# Notebook: a nanobody on a DUF3297 family protein

## The two sequences

The target was a DUF3297 family protein from Limnohabitans, possibly only one domain of it. The binder was a nanobody, numbered sequentially along the chain rather than by an antibody scheme.

Target sequence: MTDTTRPELPDHLSIDPRSPHFVAAIFEHDIGIRFNGKERADVEEYCISEGWIKVPAGKTVDRKGNPLMLKLKGKVEAFYK

Starting binder sequence: QVQLVESGGGLVQAGGSLRLSCAASGYTSGIKLMGWYRQAPGKERELVAGINIRYGSTYYADSVKGRFTISRDNAKNTVYLQMNSLKPEDTAVYYCAALSLERGIKMYWGQGTQVTVSS

The predicted pose of the binder on its target:
Amino acid sequence: MTDTTRPELPDHLSIDPRSPHFVAAIFEHDIGIRFNGKERADVEEYCISEGWIKVPAGKTVDRKGNPLMLKLKGKVEAFYK
Amino acid sequence: QVQLVESGGGLVQAGGSLRLSCAASGYTSGIKLMGWYRQAPGKERELVAGINIRYGSTYYADSVKGRFTISRDNAKNTVYLQMNSLKPEDTAVYYCAALSLERGIKMYWGQGTQVTVSS
Repeated sequence: MTDTTRPELPDHLSIDPRSPHFVAAIFEHDIGIRFNGKERADVEEYCISEGWIKVPAGKTVDRKGNPLMLKLKGKVEAFYK
Repeated sequence: QVQLVESGGGLVQAGGSLRLSCAASGYTSGIKLMGWYRQAPGKERELVAGINIRYGSTYYADSVKGRFTISRDNAKNTVYLQMNSLKPEDTAVYYCAALSLERGIKMYWGQGTQVTVSS
């Protein structure tokens, strides 16, 4: 069964290696995220149970040049592609 | 599409050093993370080190902390893995990987470069 080598997608996932929600094994696979039924291409962190995603606020950056992040509340689904 | 080209692998005696390089080309503006995975014969591929391209934050597997250092150049399209104090158990094919945000989370992989550490 091909899916036995892929871990279950976590409830909370971040692409930031400093985050406690960074899970290296998940990133060996392509992952899709839907927010309120629509697939998003810009999700850097999600939490399904709390119902939010974090995405960059366009090109806006802080004083260190890091993007400002928006936390958007809604229905979150994650799936392997 | 993103293409990743690794270099710097080879044969080295235990205690020695190697420096791996990975150059990314193609559509690189979506790349958020770059890093190195390794796979020894009969073992699962494992993440060795990673770097967030924008923030510069790094990740190291416990087995390599203090011995390996990941870094990037000013162009942000090339990352390096400095491997010091090499051990026979570091023997593996080392793969460069890049995480890009295009349609969700997408991973790109290089061809791999062999690192062999002799005792």

Every structure and every outcome below was computed by a model; nothing was measured at the bench.

## The site

The target's face combined a nonpolar patch (Ile15, Pro17, Phe22, Ala24, Phe27, Ile31) with charged residues, among them Glu28, Asp30, Asp42, Glu44 and Lys81. In the starting model, the binder's CDR3 covered much of the patch. Leu99 and Ile105 lay against Ile15 and Phe27, and Met107 also met Phe27. Lys106 paired with Asp30, and the backbones of Ile105 and target Ile31 were hydrogen-bonded. From CDR2, Tyr55 reached Asn66 and Pro67, while Tyr59 sat on Pro17.

Each trial below changed the template, meaning the best design so far, and was compared with it.

## CDR2 at position 52

Trial 1 was Asn52Arg. In CDR2, Asn52 had no lasting contact with the target. Put simply, Asn52Arg was predicted to make this binder stick to the target much more tightly, and it became the template. Arg52 formed a salt bridge with target Glu44 and lay against Pro67. The binder also settled differently: the side chains of Tyr55 and Ser57 gained hydrogen bonds to the backbone of Gly58 and to Asn66. The likely reason is charge, a positive side chain meeting a negative one.

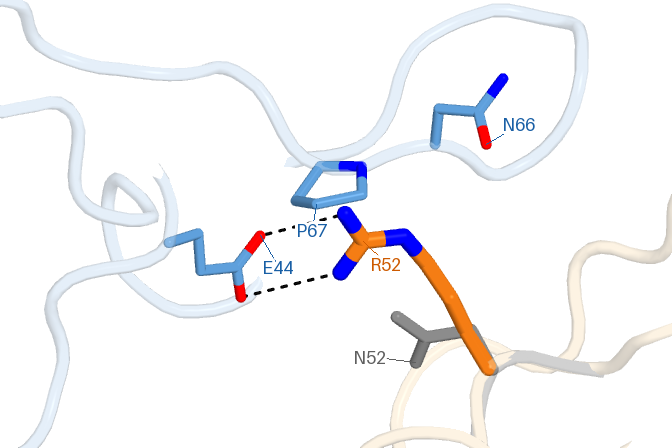
Close-up of Asn52Arg, with the old binder laid onto the new pose: old side chain gray, new one orange, and target residues Glu44, Asn66 and Pro67 blue. The close-ups each come from a single predicted structure, whose polar contacts are dashed; only those that persist from model to model count as bonds in the text.

## Position 59, with CDR1 and CDR3 partners

Trial 2 was Tyr59Phe + Met107Leu. Tyr59, in CDR2, rested on target Pro17 and Arg18. Met107, in CDR3, rested on Phe22 and Phe27 and shared a backbone hydrogen bond with Phe27. The double variant's predicted affinity for the target increased, and both mutations entered the template. Phe59 kept the same two neighbors. Leu107 kept Phe27 and its backbone bond but exchanged Phe22 for Ala24. Both new side chains are nonpolar, which plausibly suits these surfaces, though the trial could not say which one mattered.

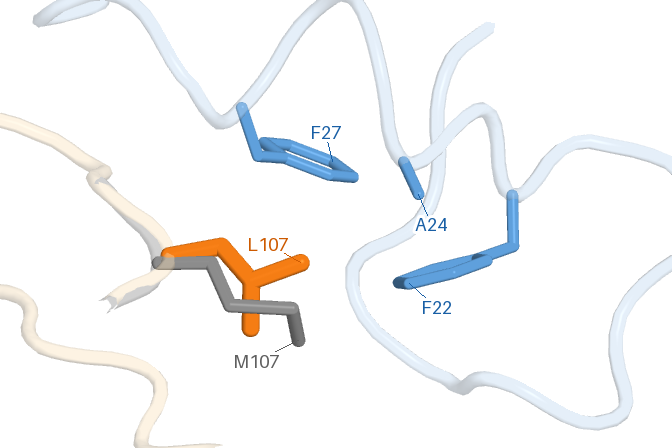
Close-up of Met107Leu, with target residues Phe22, Ala24 and Phe27.

Trial 3 was Leu33His + Phe59Tyr. Leu33, in CDR1, lay against target Pro17; Phe59 covered Pro17 and Arg18. With the template as the baseline, this pair was predicted to lower affinity for the target, so the template stood. His33 only grazed Ile15, while Tyr59 touched the same residues as Phe59. The more polar histidine probably fits this nonpolar corner less well than leucine, but the return to tyrosine may have contributed.

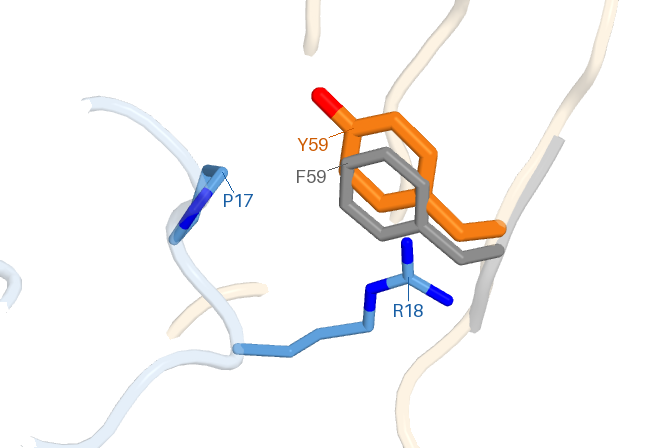
Close-up of Phe59Tyr, with target residues Pro17 and Arg18.

## The CDR3 loop, positions 102 to 106

Trial 4 was Ile105Thr alone. Ile105 lay against target Phe27 and Ile33, with its backbone bonded to that of Ile31. When Ile105Thr was modeled, the complex with the target was predicted to be essentially unaffected, and the template kept Ile105. Thr105 lost Ile33 but held Phe27 and the backbone bond. Those surviving contacts may be what position 105 chiefly supplies.

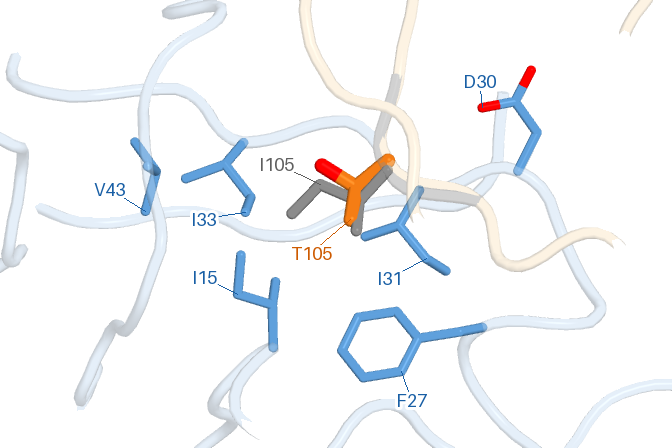
Close-up of Ile105Thr, with target residues Ile15, Phe27, Asp30, Ile31, Ile33 and Val43.

Trial 5 was Tyr55Ile + Ile105Val. Tyr55 hydrogen-bonded through its side chain to the backbone of target Gly58 and lay against Val61 and Pro67; Ile105 had the contacts just described. Put simply, this pair was predicted to make the binder stick to the target less tightly, and the template was unchanged. Ile55 still covered Val61 and Pro67 but has no side-chain group able to hydrogen-bond, a plausible cost. Ser57 also lost its bond to Asn66. Val105 gave up Ile33 and otherwise held on, much as Thr105 had.

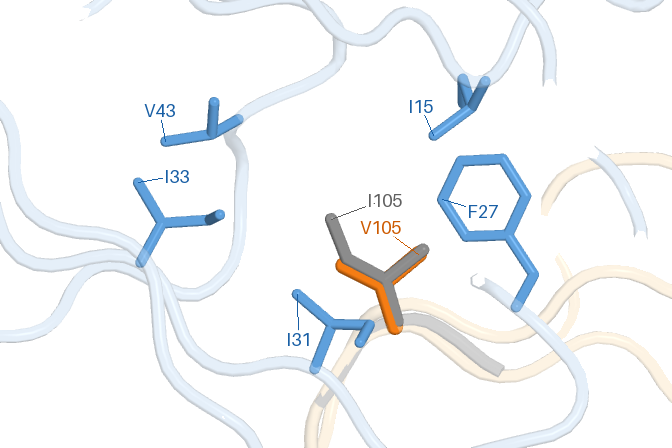
Close-up of Ile105Val, with target residues Ile15, Phe27, Ile31, Ile33 and Val43.

Trial 6 was Ile105Phe + Lys106Asn. Ile105 was as before; the side chain of Lys106 hydrogen-bonded to the backbone of target Glu28 and lay along Asp30. The double variant's predicted affinity for the target decreased greatly, and neither mutation was kept. Phe105 spread over Leu13, Ile15, Phe27, Val43 and Tyr46 and kept its backbone bond. Asn106 hydrogen-bonded to Asp30 but lost Glu28. The wider contact of Phe105 does not explain the drop; losing lysine's positive charge beside acidic Asp30 might.

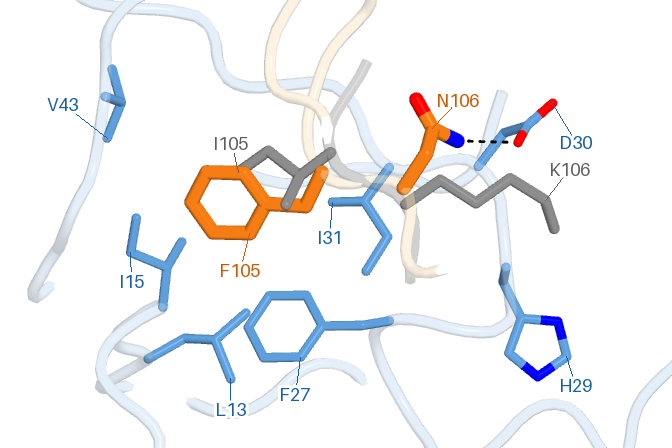
Close-up of Ile105Phe and Lys106Asn, with target residues Leu13, Ile15, Phe27, His29, Asp30, Ile31 and Val43.

Trial 7 was Glu102Arg + Gly104Ala. Glu102 brushed target Ala41, and Gly104 made only light contact with Asp30, Ile31 and Lys81. With the template as the baseline, this pair was predicted to keep affinity for the target about level, and it was not carried forward. Arg102 still only brushed Ala41. Ala104 settled against Asp30, and Lys106 now formed a salt bridge with that same residue. Position 102 probably tolerates a reversal of charge because it engages the target so little.

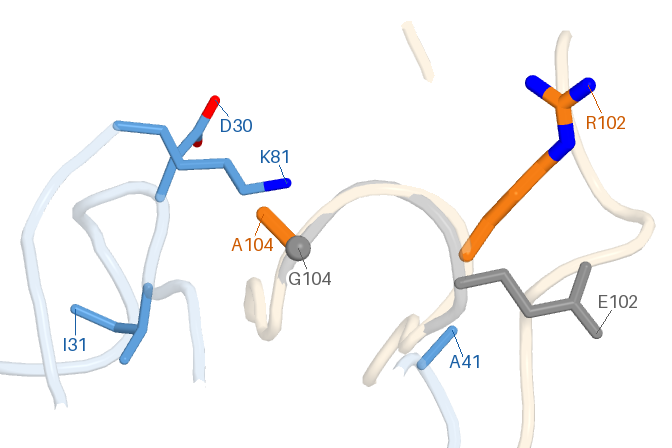
Close-up of Gly104Ala and Glu102Arg, with target residues Asp30, Ile31, Ala41 and Lys81.

## CDR2 and CDR3 changed together

Trial 8 was Arg52Ile + Arg103His. Arg52 held its salt bridge to target Glu44 and its place against Pro67; Arg103 lay loosely near Asp30 and Lys81. When the pair was modeled, the complex with the target was predicted to be strongly destabilized, and the template stayed. Ile52 merely skimmed Asp16 and Arg18, and Ser57 lost its bond to Asn66. His103 gained a hydrogen bond from its backbone to Lys81. Isoleucine carries no charge to answer Glu44, the likeliest loss here.

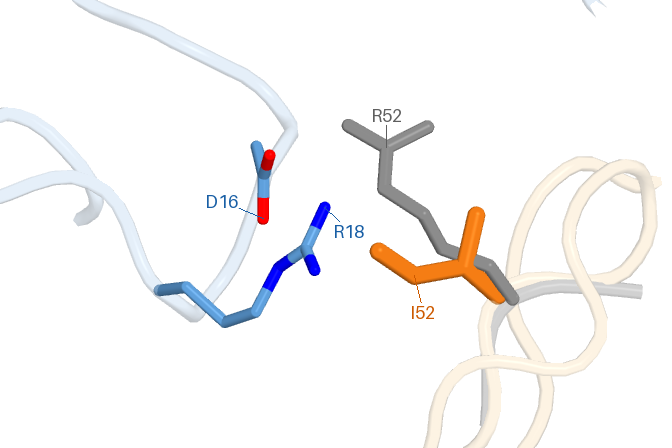
Close-up of Arg52Ile, with the old binder laid onto the new pose and target residues Asp16 and Arg18.

Trial 9 was Tyr55Asn + Ile105Ala. Tyr55 was bonded to the backbone of target Gly58 and lay on Val61 and Pro67; Ile105 touched Phe27 and Ile33. Put simply, this pair was predicted to make the binder stick to the target far less tightly, and it was dropped. Asn55 kept Val61 and hydrogen-bonded to the backbone of Gly65 instead, but lost Pro67. Ala105 kept Phe27 and the backbone bond to Ile31, without Ile33. Both replacements are smaller, so lost nonpolar contact is a reasonable guess, with the shares unknown.

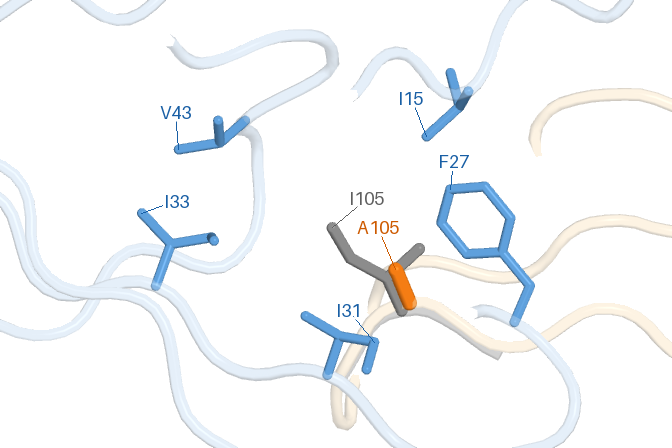
Close-up of Ile105Ala, with target residues Ile15, Phe27, Ile31, Ile33 and Val43.

Trial 10 was Arg52Leu + Leu107Thr. Arg52 paired with target Glu44; Leu107 lay on Ala24 and Phe27 and shared a backbone bond with Phe27. The double variant's predicted affinity for the target decreased greatly, and the template was kept. The binder moved on the surface. Leu52 met Asp16 and Pro17, and Thr107 touched Phe27 only through a side-chain hydrogen bond to its backbone. Tyr55 lost its bond to Gly58. As with isoleucine, leucine cannot replace arginine's charge, though Thr107 may share the blame.

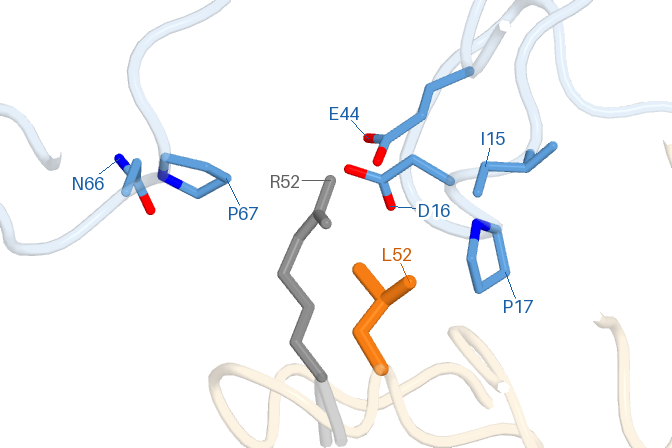
Close-up of Arg52Leu, with target residues Ile15, Asp16, Pro17, Glu44, Asn66 and Pro67.

## CDR3 from position 99 to 107

Trial 11 was Leu101Gln + Ile105Thr. Leu101 lay against target Ile15 and Asp42; Ile105 was on Phe27 and Ile33. With the template as the baseline, this pair was predicted to raise affinity for the target, and both mutations entered the template. Gln101 rested on Ala41 and Asp42, and its side chain hydrogen-bonded to the backbone of Val43. Thr105 kept Phe27 and Ile31 and added a backbone hydrogen bond to Asp30. Since Ile105Thr alone had been level, the gain probably depended on polar Gln101, by itself or together with Thr105.

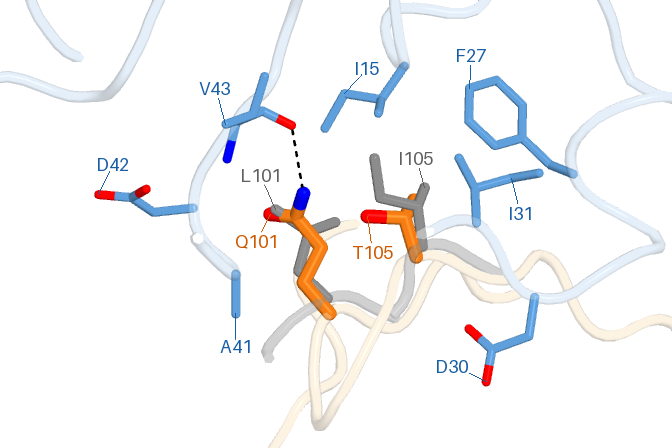
Close-up of Ile105Thr and Leu101Gln, with target residues Ile15, Phe27, Asp30, Ile31, Ala41, Asp42 and Val43.

Trial 12 was Leu99Phe + Lys106Asn. Leu99 rested on target Ile15; Lys106 bonded to the backbone of Glu28 and lay along Asp30. When the pair was modeled, the complex with the target was predicted to be strongly destabilized, and the template stayed. Phe99 reached Ile15, Phe22 and Phe27, yet Leu33 lost Ile15. Asn106 kept Asp30 but not Glu28. The larger Phe99 may have displaced its neighbor, but the loss of Lys106 is an equally open explanation.

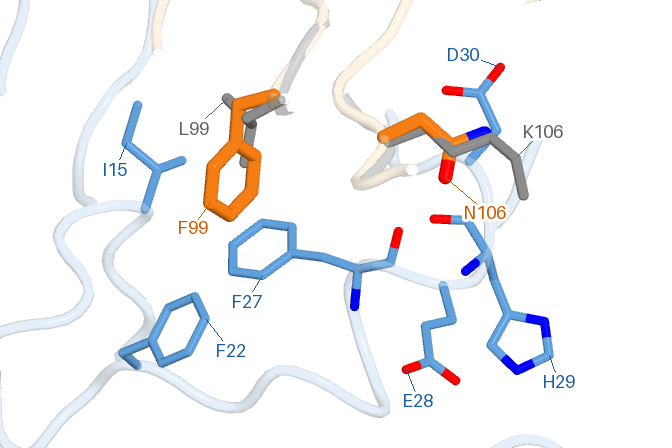
Close-up of Lys106Asn and Leu99Phe, with target residues Ile15, Phe22, Phe27, Glu28, His29 and Asp30.

Trial 13 was Ser57Asp + Leu107Asp. Ser57 hydrogen-bonded to target Asn66; Leu107 lay on Ala24 and Phe27. Put simply, this pair was predicted to make the binder stick to the target far less tightly, and it was set aside. Asp57 made no lasting contact. Asp107 kept Phe27 and the backbone bond but lost Ala24, and Trp109 lost its hydrogen bond to Glu28. A negative charge is probably a poor match for the nonpolar surface under position 107.

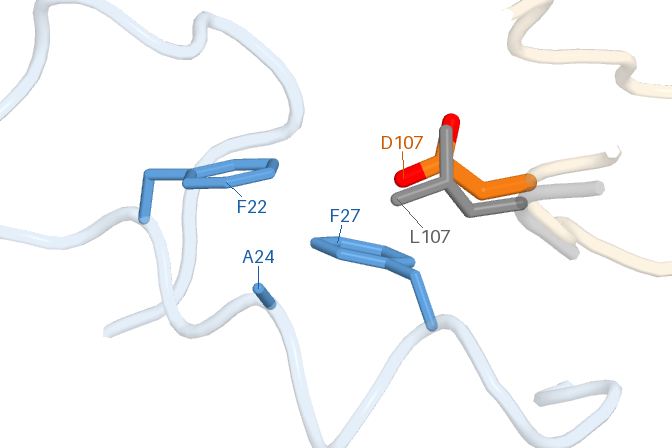
Close-up of Leu107Asp, with target residues Phe22, Ala24 and Phe27.

Trial 14 was Leu99Pro + Thr105Asp. Leu99 rested on target Ile15; Thr105 touched Phe27 and had backbone bonds to Asp30 and Ile31. The double variant's predicted affinity for the target decreased greatly, and the template was kept. The model could not place this variant reliably, so no new contacts can be described. Bringing a negative charge close to Asp30 is one plausible problem.

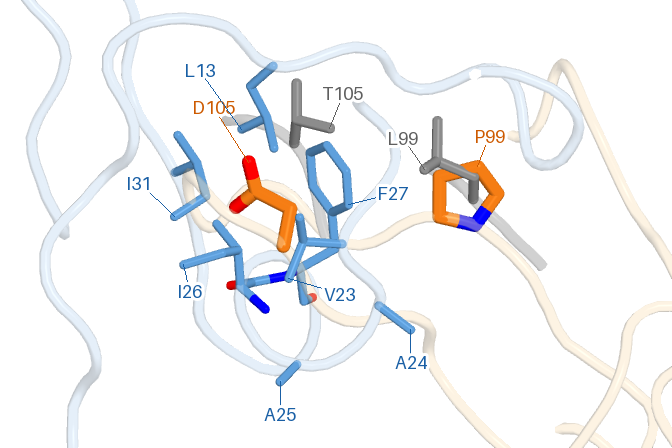
Close-up of Thr105Asp and Leu99Pro, with the variant laid onto the earlier design's pose and target residues Leu13, Val23, Ala24, Ala25, Ile26, Phe27 and Ile31.

## Positions 55, 59, 104 and 105

Trial 15 was Phe59Trp + Gly104Val. Phe59 covered target Pro17 and Arg18; Gly104 lightly met Asp30, Ile31 and Lys81. With the template as the baseline, this pair was predicted to lower affinity for the target, and it was not kept. Trp59 held the same neighbors, and Val104 pressed more fully on its three. Lys106 gained a salt bridge with Asp30, but Thr105 lost its backbone bond there. Valine's bulk may have disturbed the loop, where the smaller alanine had been tolerated.

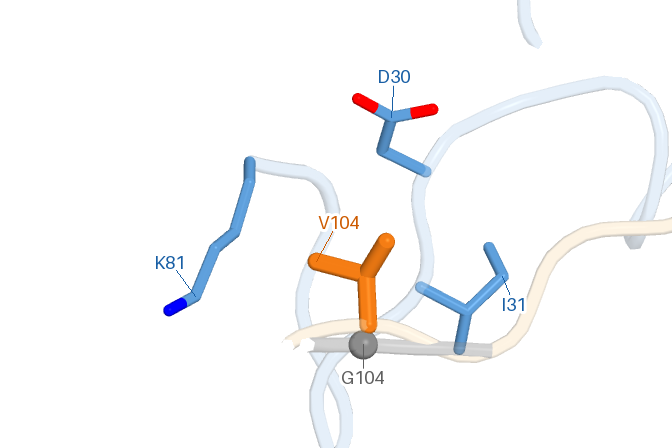
Close-up of Gly104Val, with target residues Asp30, Ile31 and Lys81.

Trial 16 was Tyr55His + Thr105Ile. Tyr55 bonded to the backbone of target Gly58 and lay on Val61 and Pro67; Thr105 touched Phe27, with backbone bonds to Asp30 and Ile31. When the pair was modeled, the complex with the target was predicted to be destabilized, and the template stood. His55 kept Val61 and Pro67 but lost Gly58. Ile105 added Ile15 and lost the bond to Asp30. Two missing hydrogen bonds are the probable cause, one from each position.

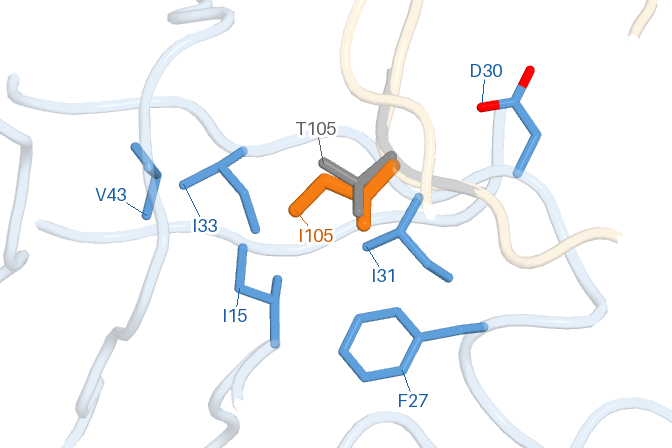
Close-up of Thr105Ile, with target residues Ile15, Phe27, Asp30, Ile31, Ile33 and Val43.

## The resulting interface

The best design was the template left by trial 11, carrying Asn52Arg + Tyr59Phe + Leu101Gln + Ile105Thr + Met107Leu. It was predicted to bind far better than the starting binder.

Final binder sequence: QVQLVESGGGLVQAGGSLRLSCAASGYTSGIKLMGWYRQAPGKERELVAGIRIRYGSTFYADSVKGRFTISRDNAKNTVYLQMNSLKPEDTAVYYCAALSQERGTKLYWGQGTQVTVSS

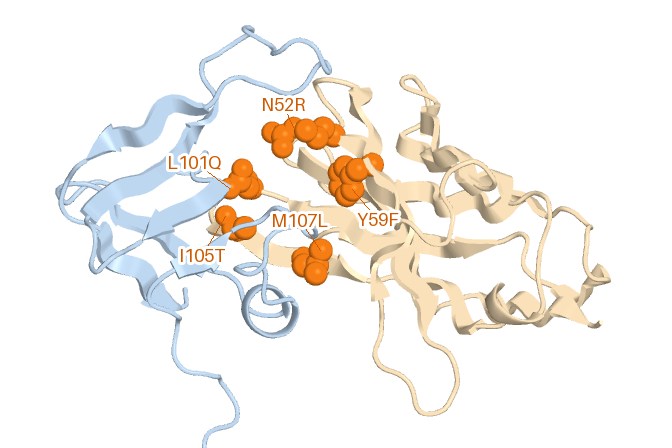
The whole final complex, target pale blue and binder pale orange, with the side chains that differ from the start as orange spheres.

## What this target wants from a binder

The predictions favor a positive side chain at position 52, facing target Glu44. Arginine there gave a large gain by itself, and both nonpolar replacements came with large losses, though each had a partner mutation.

Position 55 favors tyrosine, which combines nonpolar contact with Val61 and Pro67 and a hydrogen bond to Gly58. Isoleucine, asparagine and histidine all appeared in weaker predicted designs, always alongside a change at 105. Position 59 favors an aromatic side chain over Pro17 and Arg18. Phenylalanine is the present choice, but its edge over tyrosine or tryptophan was never isolated.

In CDR3, position 107 favors a medium-sized nonpolar side chain against Ala24 and Phe27; threonine and aspartate both accompanied large predicted losses. Position 101 appears to favor a polar side chain that can reach the backbone of Val43. Position 105 accepts threonine or isoleucine, depending on its surroundings, and its backbone bond to Ile31 is worth protecting. Lysine at 106 suits the acidic stretch of Glu28 and Asp30, and leucine at 99 suits Ile15, though neither was tested alone.

The predictions advise against negative charge at 57, 105 or 107, and against added bulk at 99 or 104, with the caution that these changes were only ever tried in pairs.